Scientist: The target is a HicA-like toxin: MARVKKFDLVELDKDGWFSAKVSGKFRGLVEKTGRSNYTLHLGKRDVTNFKTKKALETWLTEKWA

The starting nanobody, numbered sequentially like the target, is: QVKLEESGGGSVQAGGSLRLSCAASGHTGRLLLMGWFRQVPGKEREGVARILIGGDSTWYADSVRDRFTISQDNAKNTVYLQMNSLKLEDTAIYYCTLFVLLPDSSGEVVKVWGQGTQVTVSS

Predicted structure:
Amino acid sequence: MARVKKFDLVELDKDGWFSAKVSGKFRGLVEKTGRSNYTLHLGKRDVTNFKTKKALETWLTEKWA
Amino acid sequence: QVKLEESGGGSVQAGGSLRLSCAASGHTGRLLLMGWFRQVPGKEREGVARILIGGDSTWYADSVRDRFTISQDNAKNTVYLQMNSLKLEDTAIYYCTLFVLLPDSSGEVVKVWGQGTQVTVSS
Repeated sequence: MARVKKFDLVELDKDGWFSAKVSGKFRGLVEKTGRSNYTLHLGKRDVTNFKTKKALETWLTEKWA
Repeated sequence: QVKLEESGGGSVQAGGSLRLSCAASGHTGRLLLMGWFRQVPGKEREGVARILIGGDSTWYADSVRDRFTISQDNAKNTVYLQMNSLKLEDTAIYYCTLFVLLPDSSGEVVKVWGQGTQVTVSS
């Protein structure tokens, strides 16, 4: 059973940095380095690139399900 | 409330080395990412290097890769930029940057800039 999670990607600056939040909680920094490249930074390691905002959203919300 | 103190800038001949330091103080949040941007007057600033605080992930601009090394001392909330084999084109104002997670329940992250330190490379 999948729960609906509220995903927010909050812009931090004009250089492509965002805060990713799930249900109001900070879950990682996101770097957008082009039209189709979102890199999620979690704790001590990066998470690989996502080609779309939706792919990032899906992955992150499933991790925190 | 968060402040960044940069040090270590100055003048050096091409081929020389400098070490920049950036210390974060006056914060009550969690430091997430620190790094450097540089700016030549009249040009857009560019990212130089950054490091994930408490982690191993680093990033370097192609123009400085293999010459600059970013490192951290988490006990002092400080990052260092070791700049080797300096070139004339490395001359710029170097700005330390920080993303900090505020301690409130909203999960807010803010970006903080230092005041900048001049690096001048001469032949």

All structures and outcomes here come from computation rather than experiment.

In the first trial, tell me what histidine in place of the binder's Arg50, aspartate in place of Gly55 and glycine in place of Ser57 do to affinity.

Colleague: They lower predicted affinity. In CDR2, Arg50 rests against target Trp17, which histidine only grazes. Asp55 finds no steady partner, and Gly57 merely brushes target Gly43 and Lys44. New contacts elsewhere don't compensate, though no single mutation can be blamed.

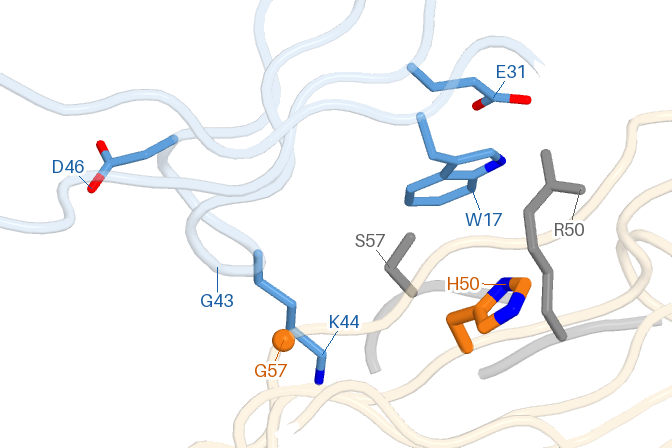
Histidine at 50 and glycine at 57 near target Trp17, Gly43 and Lys44, with old side chains gray, new ones orange and target residues blue. In every panel, a dashed line is a polar contact in that particular model; only those that persist from model to model count as bonds in the text.

Scientist: Does aspartate in place of Arg50, alone, make a better binder?

Colleague: No, a poorer one is predicted. Arginine's contact with target Trp17 gives way to a complex that can't be modelled confidently. Aspartate may be too short to cover the ring.

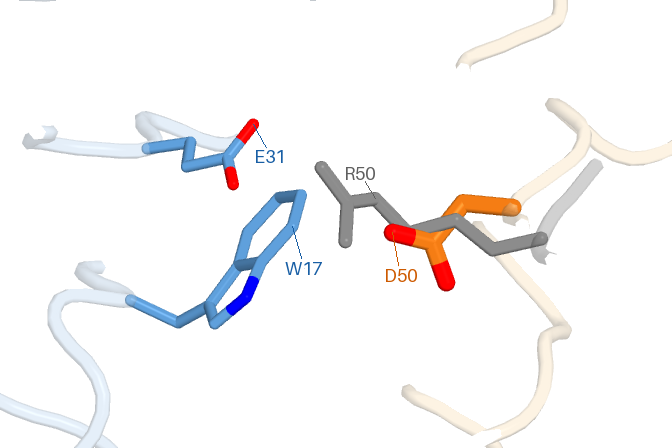
Aspartate in place of Arg50, with target Trp17 and Glu31.

Scientist: What's the likely effect of alanine in place of Leu33, arginine in place of Phe99 and aspartate in place of Ser105?

Colleague: Likely a loss in predicted binding. CDR1's Leu33 lies against target Trp17 and Leu29, and CDR3's Phe99 against Leu12, while Ser105 has no lasting contact. The variant has no reliable placement, perhaps because two hydrophobic contacts are disturbed together.

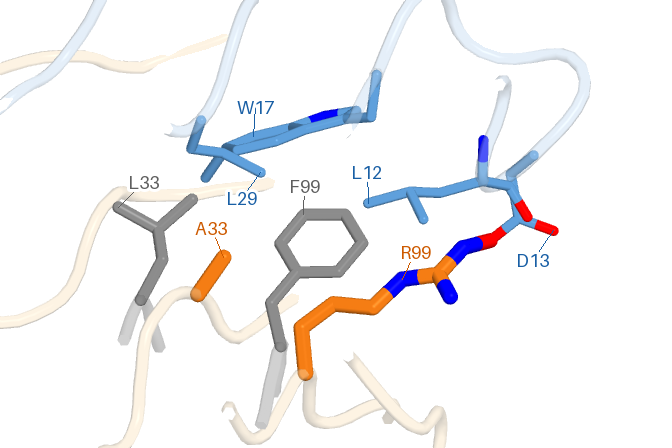
Arginine at 99 and alanine at 33, with target Leu12, Trp17 and Leu29.

Scientist: True or false: with methionine in place of Arg50, the binder falls short of the best design so far.

Colleague: True, it's predicted to bind less well. Methionine could in principle lie along target Trp17 as arginine does, yet no convincing arrangement emerges. A long, flexible side chain apparently isn't enough.

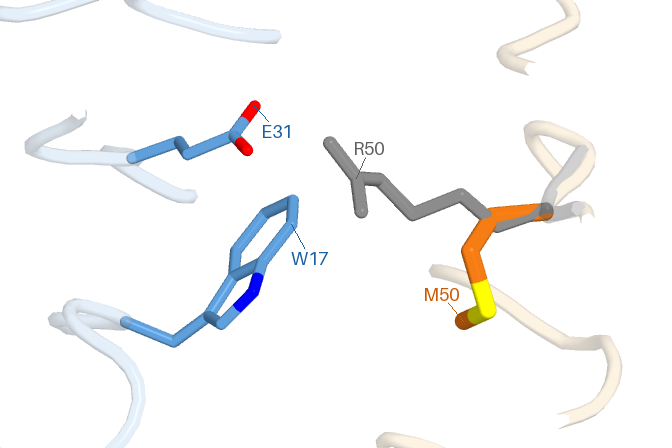
Methionine in place of Arg50, laid onto the earlier pose beside target Trp17 and Glu31.

Scientist: What's your verdict on alanine in place of Leu33 with arginine in place of both Phe99 and Lys111: help, hindrance or neither?

Colleague: A hindrance, by prediction. The original residues provide hydrophobic contacts and Lys111's salt bridge to target Asp13. Arginine keeps that positive charge, but the variant's position is too uncertain to say what survives.

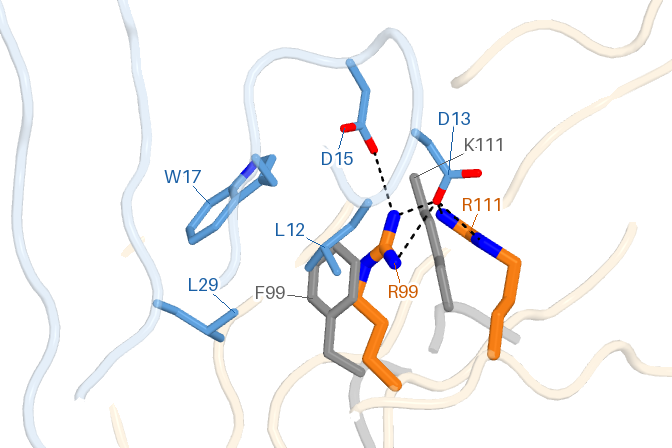
Arginines at 99 and 111, with target Leu12, Asp13 and Asp15.

Scientist: Tell me what asparagine in place of Val109 does to affinity.

Colleague: It lowers computed affinity. This CDR3 valine sits against target Phe26, and with asparagine the binder has no dependable placement. A polar amide probably suits that aromatic surface less well.

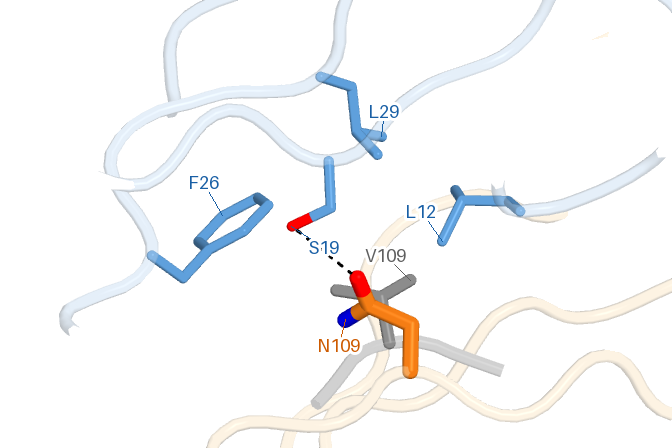
Asparagine in place of Val109, with target Leu12, Ser19 and Phe26.

Scientist: Is the version with glutamate in place of Gly107 a better binder?

Colleague: Yes, it's predicted to be far better, and becomes the best design so far. Glycine, in CDR3, only skims target Lys21 and Phe26. Glutamate lies along Gly24 and Lys25 and hydrogen-bonds to the backbone of Phe26, plausibly anchoring the binder's loop.

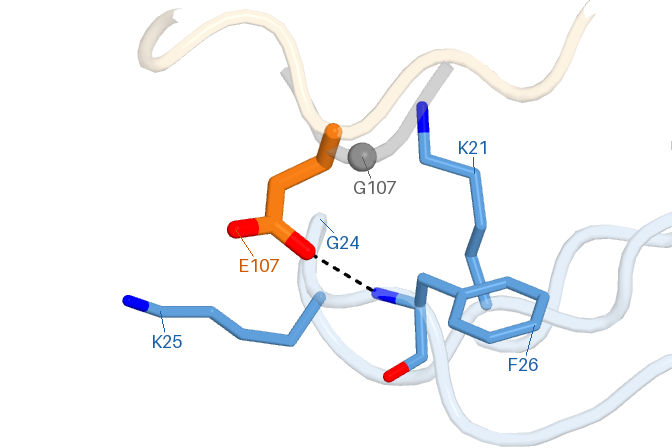
Glutamate in place of Gly107, with target Gly24, Lys25 and Phe26.

Scientist: What's the likely effect of phenylalanine in place of Leu101, glutamine in place of Glu107 and isoleucine in place of Val109?

Colleague: A large predicted loss. Phe101 and Ile109 still meet target Phe26, but Gln107 lacks the backbone hydrogen bond, and isoleucine loses the contacts valine now makes with target Leu12 and Ser19. The binder shifts, and Arg50 leaves Trp17 and its current salt bridge with Glu31 for the target's Asp13 and Asp15. Even conservative mutations can together rearrange an interface.

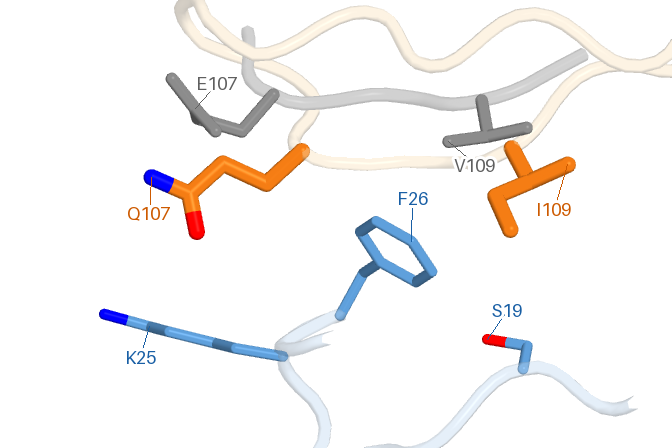
Glutamine at 107 and isoleucine at 109 near target Ser19, Lys25 and Phe26, with the old binder laid onto the new pose.

Scientist: True or false: binding suffers with glutamate in place of Phe99, glycine in place of Leu101 and alanine in place of Ser106.

Colleague: True, modelled binding is far weaker. Phe99 now nestles against target Leu12, Trp17 and Leu29, whereas glutamate sits near Asp13, where like charges probably repel. Gly101 gives up most of leucine's contact with target Phe26, Ala106 loses a faint touch on Lys21, and the binder shifts.

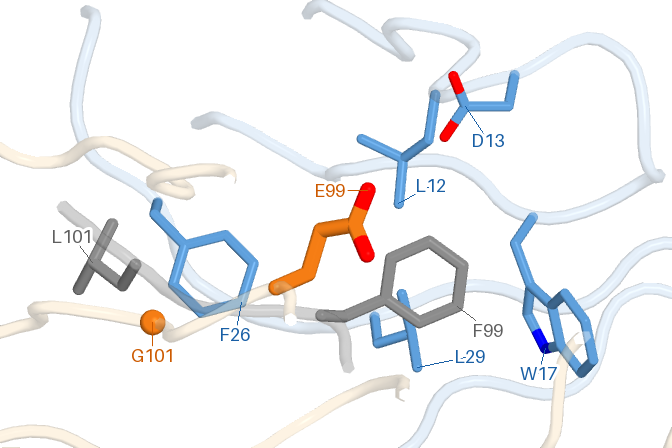
Glutamate at 99 and glycine at 101, with target Asp13, Trp17 and Phe26.

Scientist: Help, hindrance or neither: alanine in place of Leu33, with isoleucine in place of both Leu52 and Thr58?

Colleague: A predicted help, and all three join Glu107 in the best design so far. In CDR2, Leu52 contacts target His41, while isoleucine also reaches Trp17 and Gly43. Ala33 lets go of Trp17 and scarcely reaches Leu29, and position 58 has no steady contact either way. Ile52 may make up for the smaller residue at 33, but their contributions aren't separated.

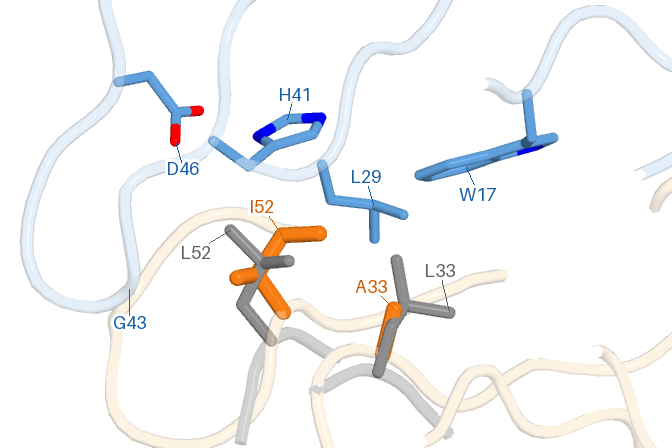
Isoleucine at 52 and alanine at 33, with target Trp17, Leu29, His41 and Gly43.

Scientist: Tell me what arginine in place of Gly55 does to affinity.

Colleague: It's expected to lower it. Glycine hardly touches target Gly43 and Lys44, while arginine hydrogen-bonds to His41 and leans on Lys44 and Asp46. However, the binder's Ser57 loses its hydrogen bond to Asp46, which may outweigh those gains.

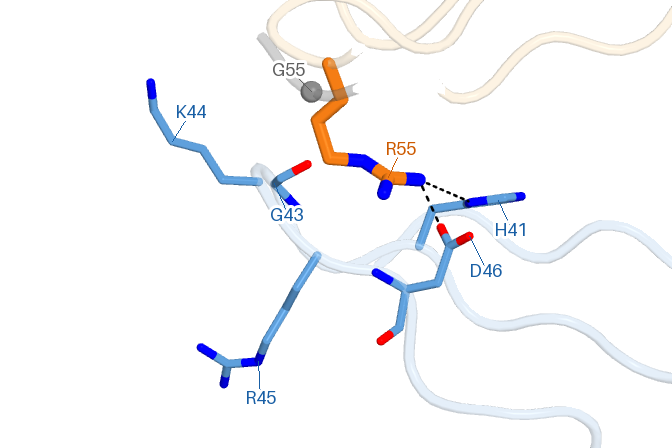
Arginine in place of Gly55, with target His41, Lys44 and Asp46.

Scientist: Do serine in place of Gly55, glycine in place of Val109 and arginine in place of Lys111 make a better binder?

Colleague: No, a far poorer one in the predictions, and it sits differently. Gly109 makes a backbone hydrogen bond with target Phe26 but loses valine's packing against Leu12, Ser19 and Phe26. Lysine's salt bridges to target Asp13 and Asp15 disappear, with arginine just grazing Leu12. Ser55 has no stable partner.

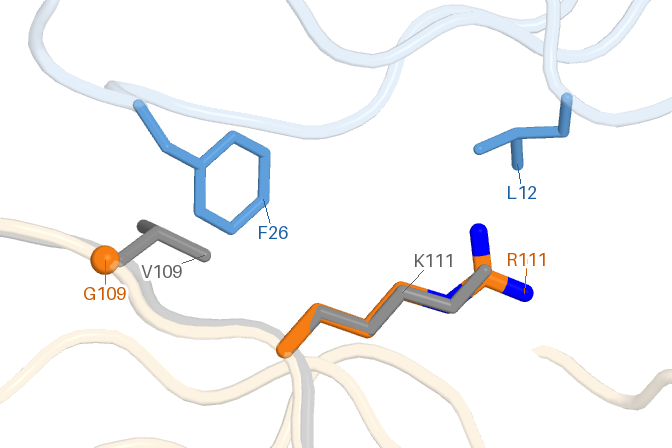
Glycine at 109 and arginine at 111 near target Leu12 and Phe26, with the old binder laid onto the new pose.

Scientist: What's the likely effect of arginine in place of Phe99, by itself?

Colleague: Likely a loss in computed binding. Arginine keeps contact with target Trp17 and Leu29 and adds a salt bridge to Asp13, but leaves Leu12. The binder's Phe37, Glu107 and Lys111 also lose some packing, although Glu107 gains a hydrogen bond to target Lys21. The aromatic ring seems worth more here than the extra charge pair.

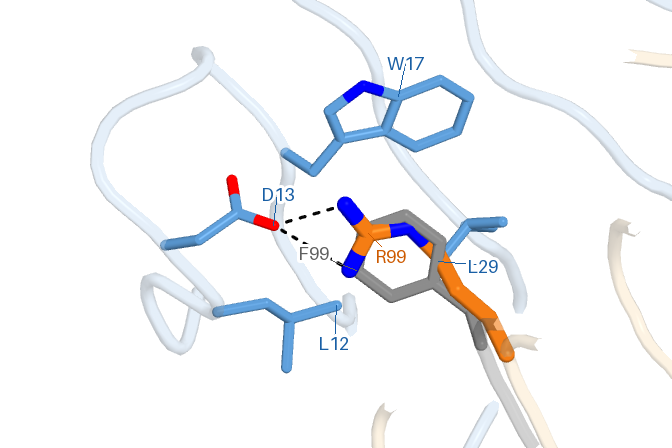
Arginine in place of Phe99, with target Leu12, Asp13, Trp17 and Leu29.

Scientist: True or false: binding weakens with threonine in place of Arg50, asparagine in place of Ile52 and alanine in place of Ile53.

Colleague: True, the predicted drop is large. Arg50 and Ile52 both press on target Trp17, while Ile53 only brushes Gly43. No trustworthy complex emerges, possibly because shorter or more polar side chains cover that tryptophan poorly.

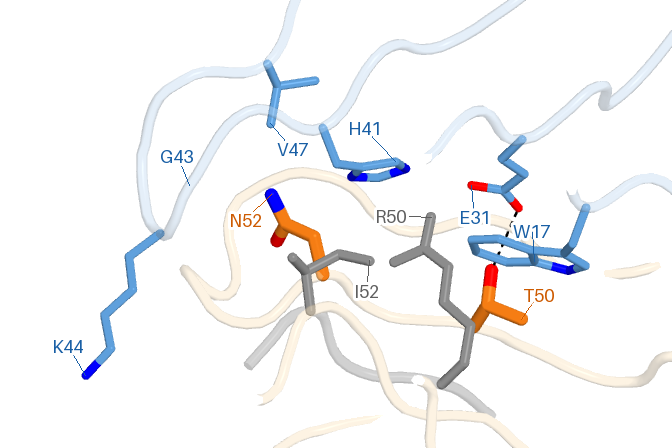
Asparagine at 52 and threonine at 50, with target Trp17, Glu31 and His41.

Scientist: What's your verdict on glycine in place of Phe99?

Colleague: A large hindrance to predicted binding. The ring that meets target Leu12, Trp17 and Leu29 is gone, and the binder can't be placed with confidence. Glycine probably leaves a cavity and may loosen CDR3.

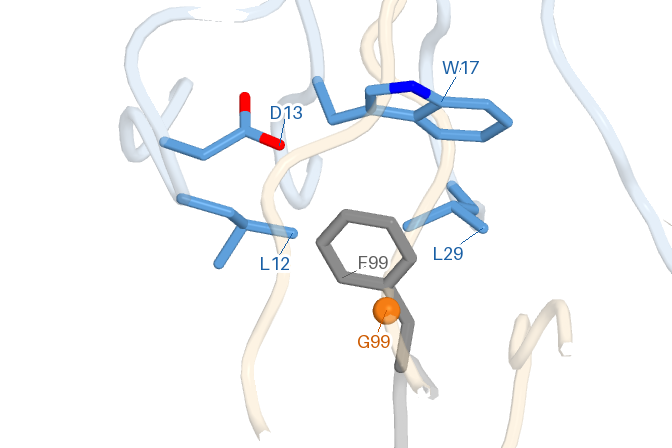
Glycine in place of Phe99, laid onto the earlier pose beside target Leu12, Trp17 and Leu29.

Scientist: Tell me what glutamate in place of Arg50 does to affinity.

Colleague: It sharply lowers predicted affinity. Glutamate still lies against target Trp17, but the salt bridge to Glu31 goes. The binder's Trp59 gains contact with Glu31, while Ser57 loses its bond to target Asp46. This suggests arginine's charge matters alongside its packing.

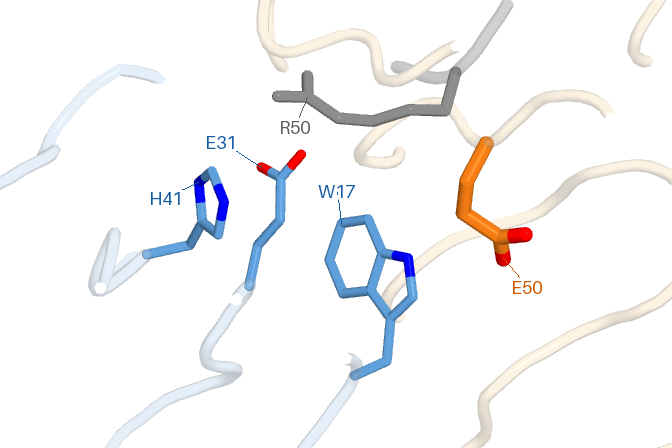
Glutamate in place of Arg50, with target Trp17, Glu31 and His41.

Scientist: Do tyrosine in place of Ile52, serine in place of Gly55 and isoleucine in place of Glu107 improve on the best design so far?

Colleague: No, predicted binding is far poorer, with no clear placement. Isoleucine's side chain can't reproduce glutamate's hydrogen bond to target Phe26, and tyrosine may crowd the space by Trp17 and His41. Either could contribute, as could replacing the glycine.

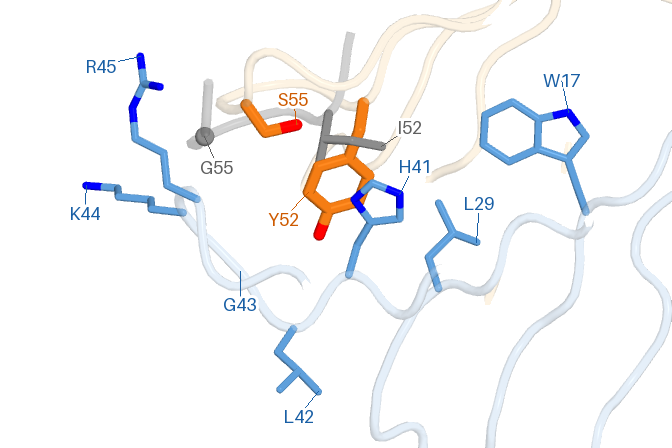
Tyrosine at 52 and serine at 55, with target Trp17, His41 and Gly43.

Scientist: Which design is best overall?

Colleague: The one carrying Ala33, Ile52, Ile58 and Glu107. Its interface is confidently modelled, and it's predicted to bind far better than the start: QVKLEESGGGSVQAGGSLRLSCAASGHTGRLLAMGWFRQVPGKEREGVARIIIGGDSIWYADSVRDRFTISQDNAKNTVYLQMNSLKLEDTAIYYCTLFVLLPDSSEEVVKVWGQGTQVTVSS

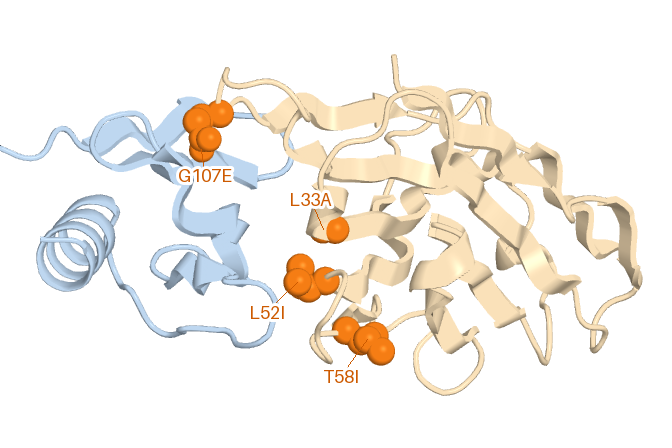
The final complex, with the target pale blue, the binder pale orange and side chains that differ from the start as orange spheres.

Scientist: So what does this target want from a binder?

Colleague: The predictions favor hydrophobic cover for its strands and neighboring loops. That means an aromatic Phe99 against target Leu12, Trp17 and Leu29, and aliphatic Leu32, Leu101 and Val109 around target Phe26. Ile52 fits by target Trp17 and His41, though its benefit is seen only together with Ala33 and Ile58.

Around that patch, they favor well-placed polar groups. Glu107 reaches the target's Phe26 backbone, and Arg50 both lies on Trp17 and pairs with Glu31. The binder's Lys111 bridges to target Asp13 and Asp15, its framework Arg45 to Asp15 and its Glu108 to Lys21, while Ser57 hydrogen-bonds to Asp46.

They disfavor replacing Arg50 or Phe99, putting polar asparagine at 109, and putting bulky arginine at 55. A new salt bridge or hydrogen bond can still lower predicted binding when existing contacts are lost along the way.